Student: The target is follicle cell protein 3C-1 from Anopheles, possibly just one domain of it: MADLQRNSITNVPCTCAIFLTGQFNRFNRTEQPKGNPGIQLELMQHFPCTTSGNKQCSNKCLDAIVKHLPNSQNVICATIDRDCFRERAYLFYQNCTPRWVNSNISAGKEFCCQNDEPMRCNLMAELIRQSLRETTATNTTDTSSEQDISVER

The starting minibinder is: PPDRVRLRQDVRTKQIIVVDGDIRLRLRLPEKVRERLRAALRPEPVVTPDGEFTELRMQDGRLPTRAEAAAVIAEAAQ

In silico complex, binder last:
């Protein structure tokens, strides 16, 4: 009995990750996140394999990220290896088992990444709107081209 | 100095270790970020009981502050 519990305690050390909302299903908690996390770090420390230990790991993860990786958008965009538009960052942790647990702690900031670099979300939104406008414009420009000669402004 | 940290790259695993007093953090960063960190900082070999590392110091040889270390990591990720 004690040996089995001791083996459980020595499993995966407290590990932290940031996943963006495009990488996981917020409504299906059994589904693991996909792709590269934006941030991953291991606290070289073990916590008990209990609800209290999980809480300690989660709190330590938040403290470590805030203290050592402020202004993290550069690291996040460089690491996730995809574009993203208006996604929020969520803190996940592993403690004892190699499965990610969503802490439900999220930054209020939305993240936009293009070509591995952060981009202002308002700029990215405008580029998307321009692309849609051009698609719509190819469907409607036929009527305006015939009238340009006959209308002087 | 209590606001100084040690940035080290594990020679075997290539992972970045932040040593902040009694706290050790193992960071997983992309290879391109790690290359830029090594280019931006002054490498120094260090051997400890825990293994062999390349310690990354400011160009003048001093240890970075916590704020300086965070800034260099963010810049390397651009």
């Amino acid at each position: 009995m004690a040996d089995l519990q001791r083996n459980s305690i020595t499993n995966v050390p407290c590990t932290c990750a940031i996943f963006l909302t495009g990488q996981f299903n917020r409504f299906n908690r059994t589904e693991q996140p996909k792709g590269n996390p934006g941030i991953q770090l291991e606290l070289m420390q073990h916590f008990p394999c209990t609800t209290s230990g999980n809480k300690q790991c989660s709190n330590k993860c938040l403290d470590a990220i805030v203290k050592h990786l402020p202004n993290s958008q550069n690291v996040i965009c460089a690491t996730i290896d995809r574009d993203c538009f208006r996604e929020r960052a969520y803190l996940f942790y592993q403690n004892c088992t190699p499965r990610w647990v969503n802490s439900n702690i999220s930054a209020g900031k939305e993240f936009c990444c293009q070509n591995d670099e952060p981009m202002r979300c308002n700029l990215m939104a405008e580029l998307i709107r321009q692309s849609l406008r051009e698609t719509t414009a190819t469907n409607t420009t036929d009527t305006s081209s015939e009238q340009d000669i006959s209308v002087e402004r | 100095p209590p606001d100084r940290v040690r940035l080290r790259q594990d020679v075997r695993t290539k992972q970045i270790i932040v040593v902040d007093g009694d706290i050790r953090l193992r960071l997983r960063l992309p290879e391109k970020v790690r290359e830029r960190l090594r280019a931006a900082l002054r490498p120094e070999p260090v051997v400890t009981p825990d293994g062999e590392f390349t310690e990354l110091r400011m160009q003048d040889g001093r240890l970075p502050t916590r704020a300086e270390a965070a800034a260099v990591i963010a810049e390397a990720a651009q």

Tutor: Every structure and binding outcome we discuss is a computed prediction, not a measurement.

Student: Binder Arg26 makes a backbone hydrogen bond with target Glu42, and binder Leu27 rests against target Leu41. Would mutating arginine 26 to asparagine and leucine 27 to tyrosine tighten or loosen the grip?

Tutor: Loosen it greatly, the predictions say. Asn26 still hydrogen-bonds to Glu42, but not backbone to backbone, and Tyr27 lies against target Leu69. Binder Arg28 also loses its backbone bond to target Gln40. The pairing of binder and target strands probably suffers, though neither mutation is tested alone.

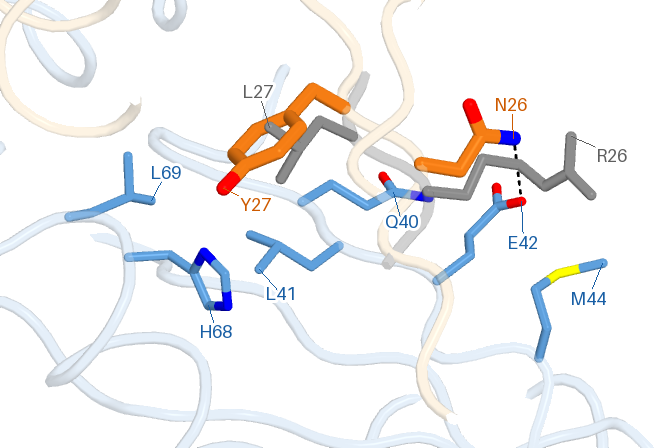
Arginine 26 to asparagine and leucine 27 to tyrosine near target Gln40, Leu41, Glu42 and Leu69, with old side chains gray, new ones orange and target residues blue. In every panel, a dashed line is a polar contact in that particular model; a bond that most other predictions lack is treated as absent in the text.

Student: Binder Arg4, in a loop, has no steady target contact. Is arginine 4 to glutamate something I'd regret ordering?

Tutor: Probably; predicted binding gets worse. Glu4 makes no steady contact either, so the contacts don't explain it.

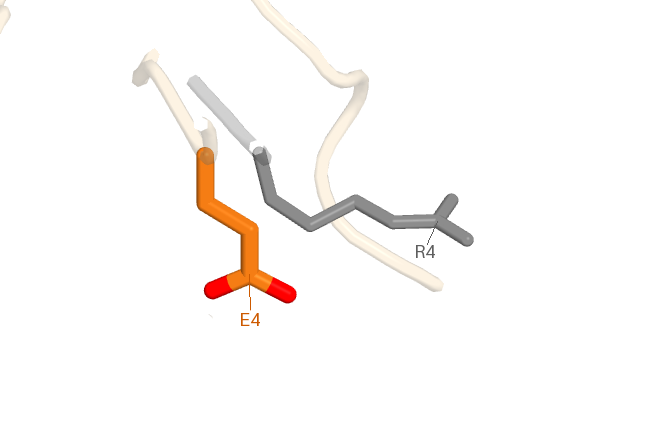
Arginine 4 to glutamate, with no target residue close enough to draw.

Student: Arg38, in the binder's first helix, also lacks a steady contact. Does arginine 38 to alanine make the binder less effective?

Tutor: No, it is predicted to be more effective, and this mutant becomes the baseline. Ala38 has no steady contact either, so any benefit is presumably indirect.

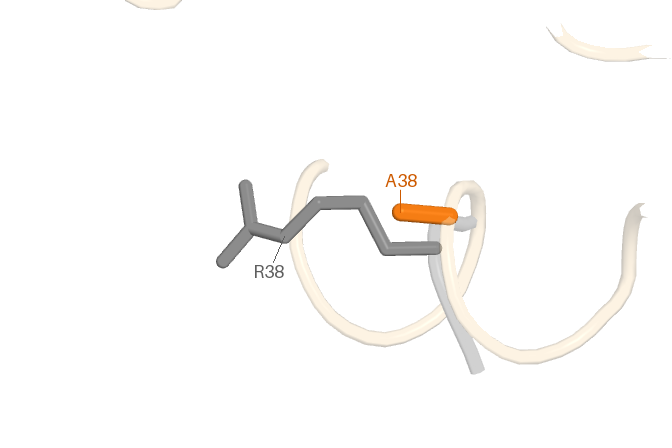
Arginine 38 to alanine, with no target residue close enough to draw.

Student: Binder Leu25 nestles among target Leu41, Leu43, Ala64 and His68, while binder Arg66 leans on target Lys67 and His68. Do leucine 25 to lysine and arginine 66 to glutamine cost us anything?

Tutor: Yes, a great deal of predicted binding, and no reliable bound arrangement emerges. Burying a charge in that largely nonpolar patch may be costly, but Gln66 could share the blame.

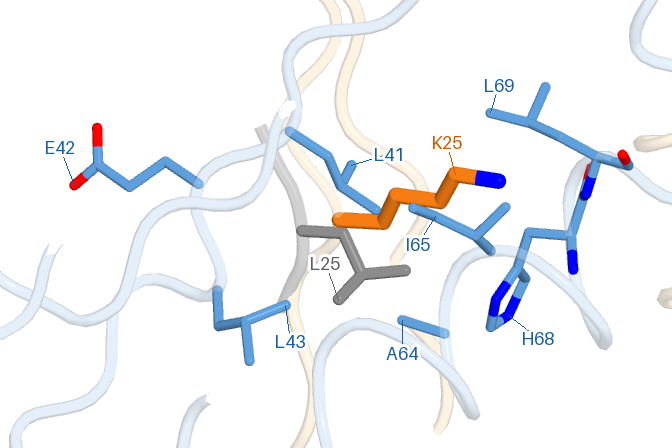
Leucine 25 to lysine, superimposed on the baseline near target Leu41, Leu43, Ala64 and His68.

Student: Binder Arg28 lies against target Gln40 and hydrogen-bonds to it, including through the backbone. Binder Ala70 sits on target Pro70. Would arginine 28 to serine with alanine 70 to serine tighten or loosen the grip?

Tutor: Loosen it sharply, in the model. Ser28 only grazes target Thr79, and Ser70 only brushes the stretch around Pro70. Target Glu42 now pairs with binder Arg24 instead of Arg26, suggesting that the strand slips by two residues. Either serine could be responsible.

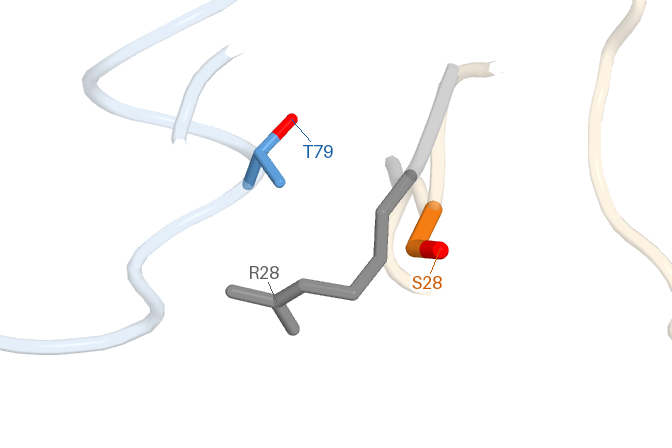
Arginine 28 to serine near target Thr79, with the two designs superimposed.

Student: Binder Asp20 touches and hydrogen-bonds to target His68, which Leu25 also contacts. Would I regret ordering aspartate 20 to asparagine with leucine 25 to isoleucine?

Tutor: Probably; predicted binding gets far worse, with no dependable placement on the target. Both look conservative, but one removes a charge beside His68 and the other moves a branch next to the backbone. Their effects can't be separated.

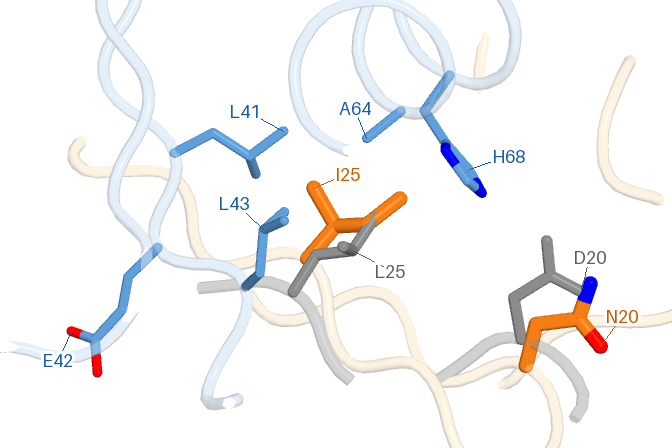
Aspartate 20 to asparagine and leucine 25 to isoleucine, superimposed on the baseline near target Leu41, Leu43 and His68.

Student: Binder Lys32 forms a salt bridge with target Asp116, and binder Val72 has no steady contact. Do lysine 32 to arginine and valine 72 to alanine make the binder less effective?

Tutor: No, more effective by prediction, so both join the baseline. Arg32 keeps the bridge, Ala72 makes no steady contact, and binder Arg26 now rests against target Glu42. Arginine's broad charged tip may suit Asp116, but alanine also favors helices, so the credit is unresolved.

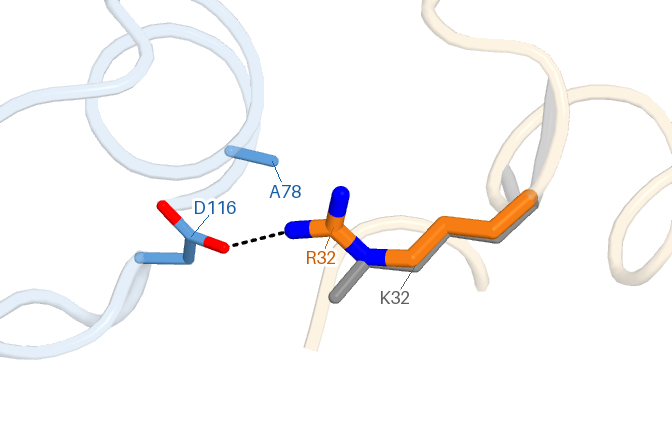
Lysine 32 to arginine near target Ala78 and Asp116.

Student: Gln78, at the binder's end, only skims target Asn74. Does glutamine 78 to arginine cost us anything?

Tutor: No real cost; predicted binding holds, and the baseline stays. Arg78 skims Asn74 too, so this position probably contributes little, although binder Leu27 loses contact with target Leu41.

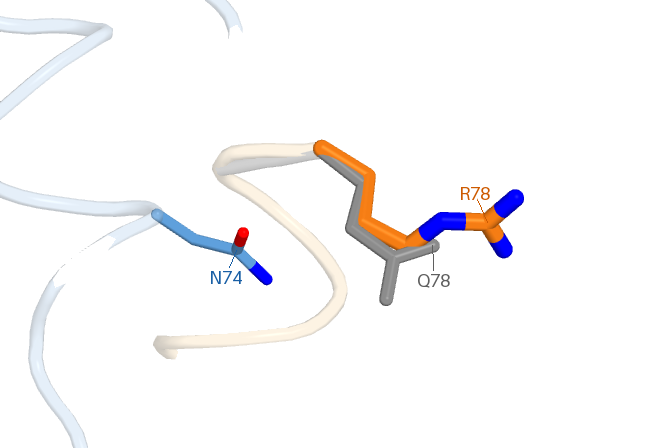
Glutamine 78 to arginine beside target Asn74.

Student: Binder Arg32 bridges to target Asp116. Would arginine 32 to aspartate tighten or loosen the grip?

Tutor: It is expected to loosen it. The bridge disappears, and binder residues 25 to 27 each lose a contact. A short, negative side chain is likely a poor partner for another aspartate.

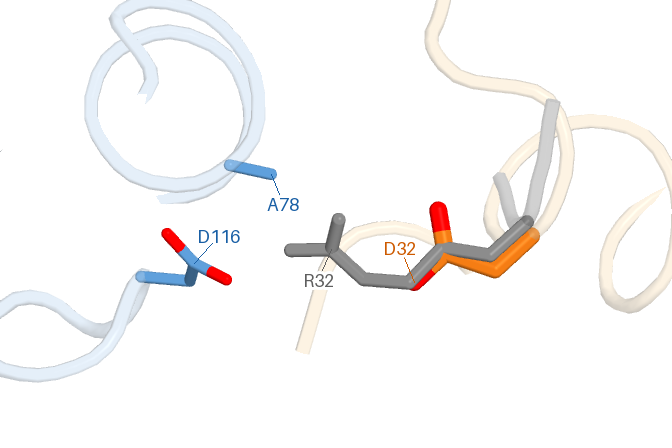
Arginine 32 to aspartate near target Ala78 and Asp116.

Student: Val18, on the binder's second strand, just reaches target His68. Is valine 18 to isoleucine an order I'd regret?

Tutor: No, it improves predicted binding and enters the baseline. Ile18 settles against His68. The extra carbon probably closes a gap while keeping the branched shape that suits a strand.

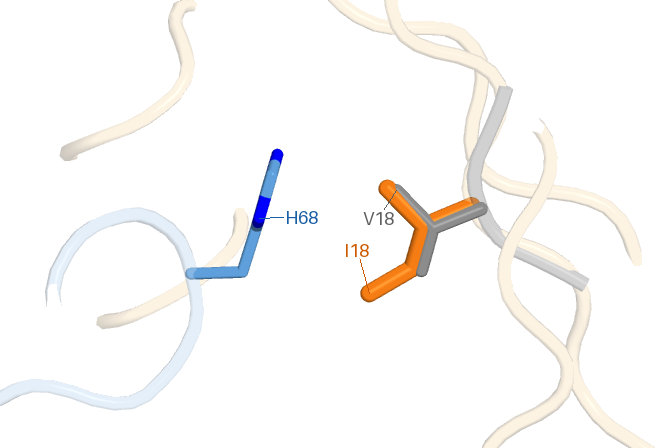
Valine 18 to isoleucine beside target His68.

Student: Binder Arg28 holds target Gln40, and binder Ala77 fits against target Asn74 and Val75. Do arginine 28 to tryptophan and alanine 77 to glycine make the binder less effective?

Tutor: Yes, far less effective in the prediction. The binder shifts: Trp28 lies on target Asn36, Pro37 and Gln40 without the backbone bond, and Gly77 brushes target Asp116 and Glu117. The bulky ring, the lost methyl group or both may unseat it.

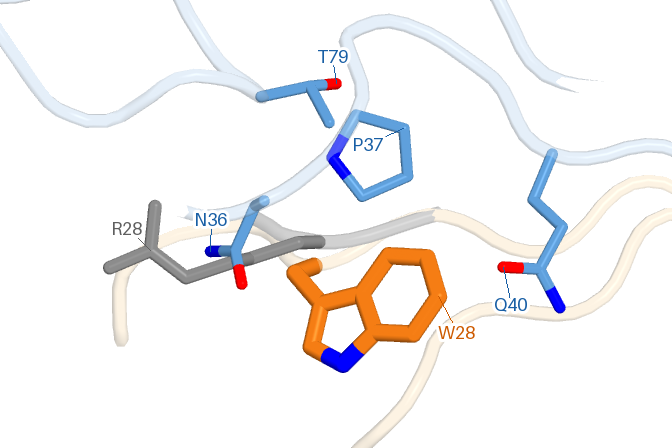
Arginine 28 to tryptophan near target Asn36, Pro37 and Gln40, with the two designs superimposed.

Student: Does arginine 28 to asparagine alone, at that same Gln40 contact, cost us anything?

Tutor: Yes, modelled binding falls steeply. Asn28 leaves Gln40 and only grazes target Asn36, Ala78 and Thr79, while binder Arg24 again pairs with target Glu42. Arginine's long side chain may help keep the strands aligned.

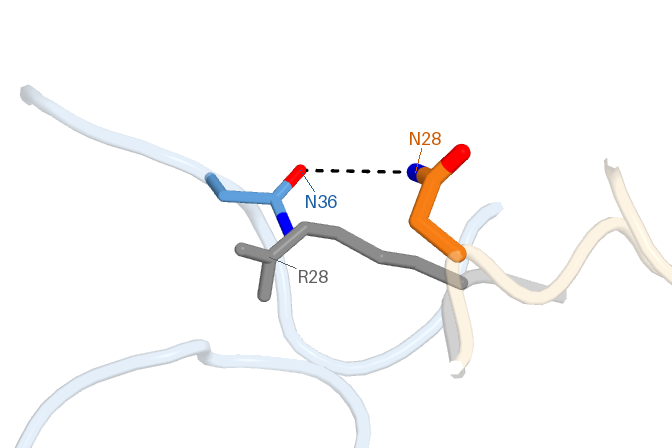
Arginine 28 to asparagine near target Asn36, with the two designs superimposed.

Student: Binder Ile18 rests on target His68. Would isoleucine 18 to proline tighten or loosen the grip?

Tutor: Loosen it severely, by prediction, leaving no trustworthy bound structure. Proline lacks a backbone amide hydrogen and probably disrupts the binder's sheet.

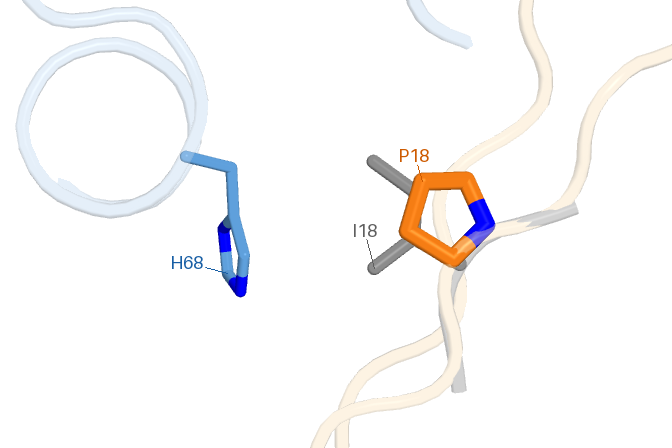
Isoleucine 18 to proline, superimposed on the baseline beside target His68.

Student: Binder Leu25 contacts target Leu41, Leu43, Ala64 and His68. Would I regret ordering leucine 25 to glycine?

Tutor: Not really; predicted binding is about unchanged, and the baseline keeps leucine. Gly25 only brushes target residues 41 to 43. New contacts may compensate: binder Ile23 meets target Ala64, binder Ile17 meets target Met44, and binder Asp22 forms a salt bridge with target Lys60.

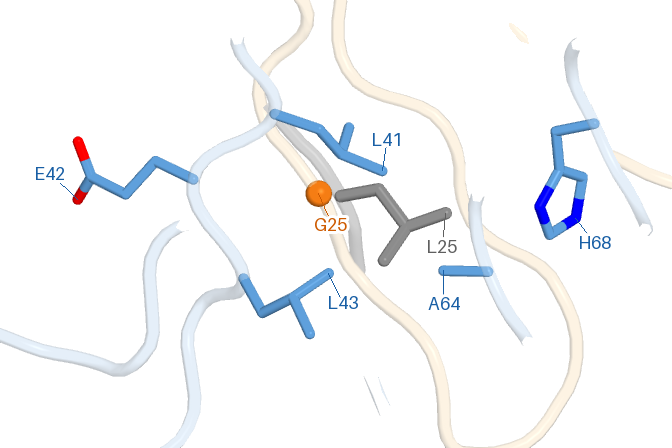
Leucine 25 to glycine near target Leu41, Leu43, Ala64 and His68.

Student: In that same patch, does leucine 25 to tryptophan make the binder less effective?

Tutor: Yes, it is predicted to be much less effective. Trp25 reaches target Ile39, Leu41, Ala64, Ile65, His68 and Leu69, but the binder moves, its strand slips, and its Ile18 and Asp20 no longer rest on His68. The site seems to tolerate missing bulk better than excess bulk.

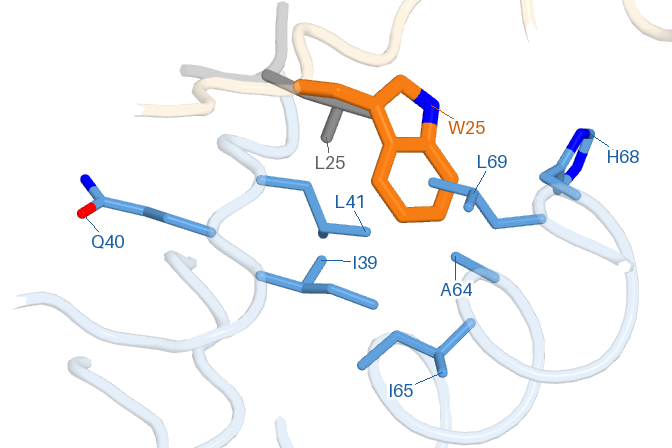
Leucine 25 to tryptophan among target Ile39, Leu41, Ile65 and His68, with the two designs superimposed.

Student: Binder Ile18 sits on target His68, and binder Ile73 lightly touches target Leu69 and Val75. Do isoleucine 18 to arginine and isoleucine 73 to asparagine cost us anything?

Tutor: Yes, the predicted loss is large. Arg18 scarcely meets His68, Asn73 only skims Val75, and the strand pairing slips again. Making either nonpolar position polar could weaken the packing that holds the binder in place.

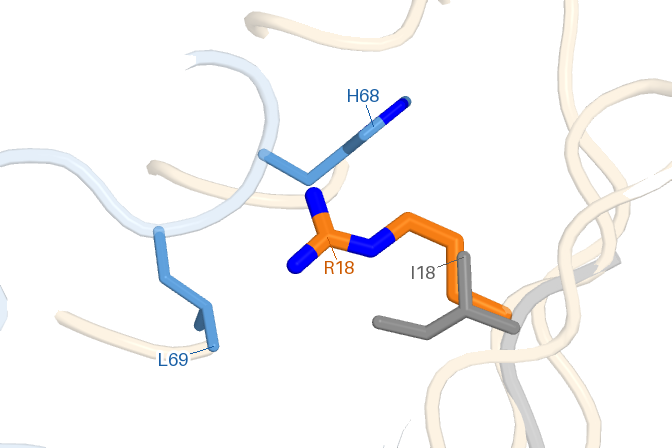
Isoleucine 18 to arginine near target His68 and Leu69, with the two designs superimposed.

Student: Binder Arg28 has both packing and a backbone bond with target Gln40. Would arginine 28 to aspartate tighten or loosen the grip?

Tutor: Loosen it greatly, as modelled. Asp28 keeps the backbone bond but loses the packing, and binder Arg26 loses a salt bridge to target Glu42. So the backbone bond seems insufficient; arginine's length, its charge or both probably matter.

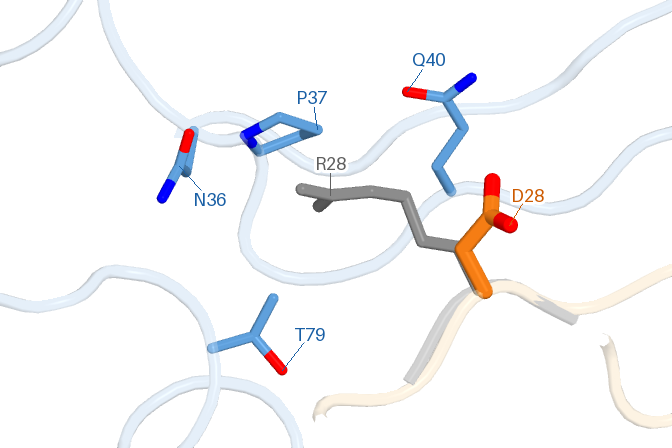
Arginine 28 to aspartate near target Asn36, Pro37, Gln40 and Thr79.

Student: Binder Ala77 lies against target Asn74 and Val75. Is alanine 77 to aspartate something I'd regret ordering?

Tutor: Probably; predicted binding gets far worse, and no convincing complex forms. A larger, charged group likely fits poorly against Val75.

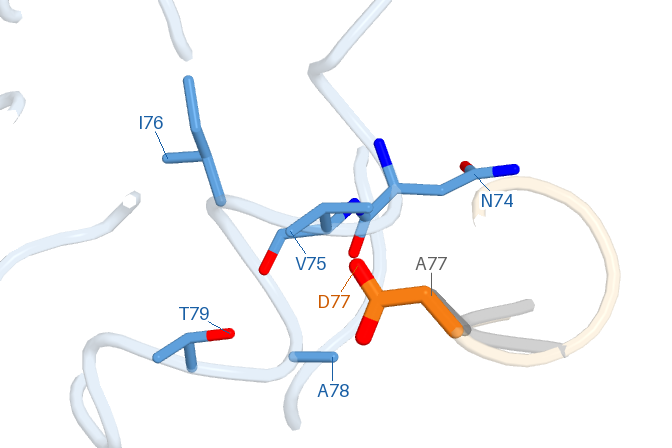
Alanine 77 to aspartate, superimposed on the baseline near target Asn74 and Val75.

Student: Which design comes out best overall?

Tutor: The one carrying valine 18 to isoleucine, lysine 32 to arginine, arginine 38 to alanine and valine 72 to alanine. It is predicted to bind far better than the start, with a confidently modelled interface: PPDRVRLRQDVRTKQIIIVDGDIRLRLRLPERVRERLAAALRPEPVVTPDGEFTELRMQDGRLPTRAEAAAAIAEAAQ

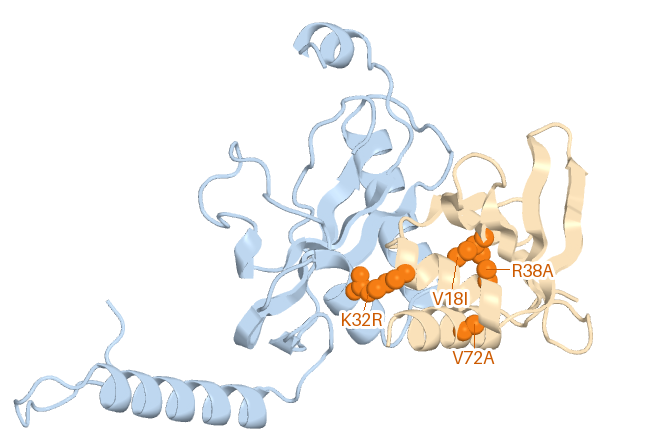
The final complex, with the target pale blue, the binder pale orange and side chains that differ from the start as orange spheres.

Student: What does this target want from a binder?

Tutor: The predictions favor an aligned strand, with binder Arg26 and Arg28 bonded through their backbones to target Glu42 and Gln40. Arg26 adds a salt bridge, and every mutant replacing Arg28 fares far worse. Binder Leu25 and Leu27 cover the nonpolar patch around target Leu41, although glycine is tolerated at 25. Target His68 is met by the binder's nonpolar Ile18, hydrogen-bonding Asp20 and long Arg66. On the binder's second helix, small alanines at 70, 74 and 77 fit against target Pro70, Asn74 and Val75.

A positive residue at binder position 32 is favored over aspartate, though its bridge to target Asp116 is not a steady contact in the final model. The predictions argue against proline at binder position 18, tryptophan at 25, short polar residues at 28, aspartate at 77 and glutamate at 4, and against adding contacts at the expense of the strand pairing.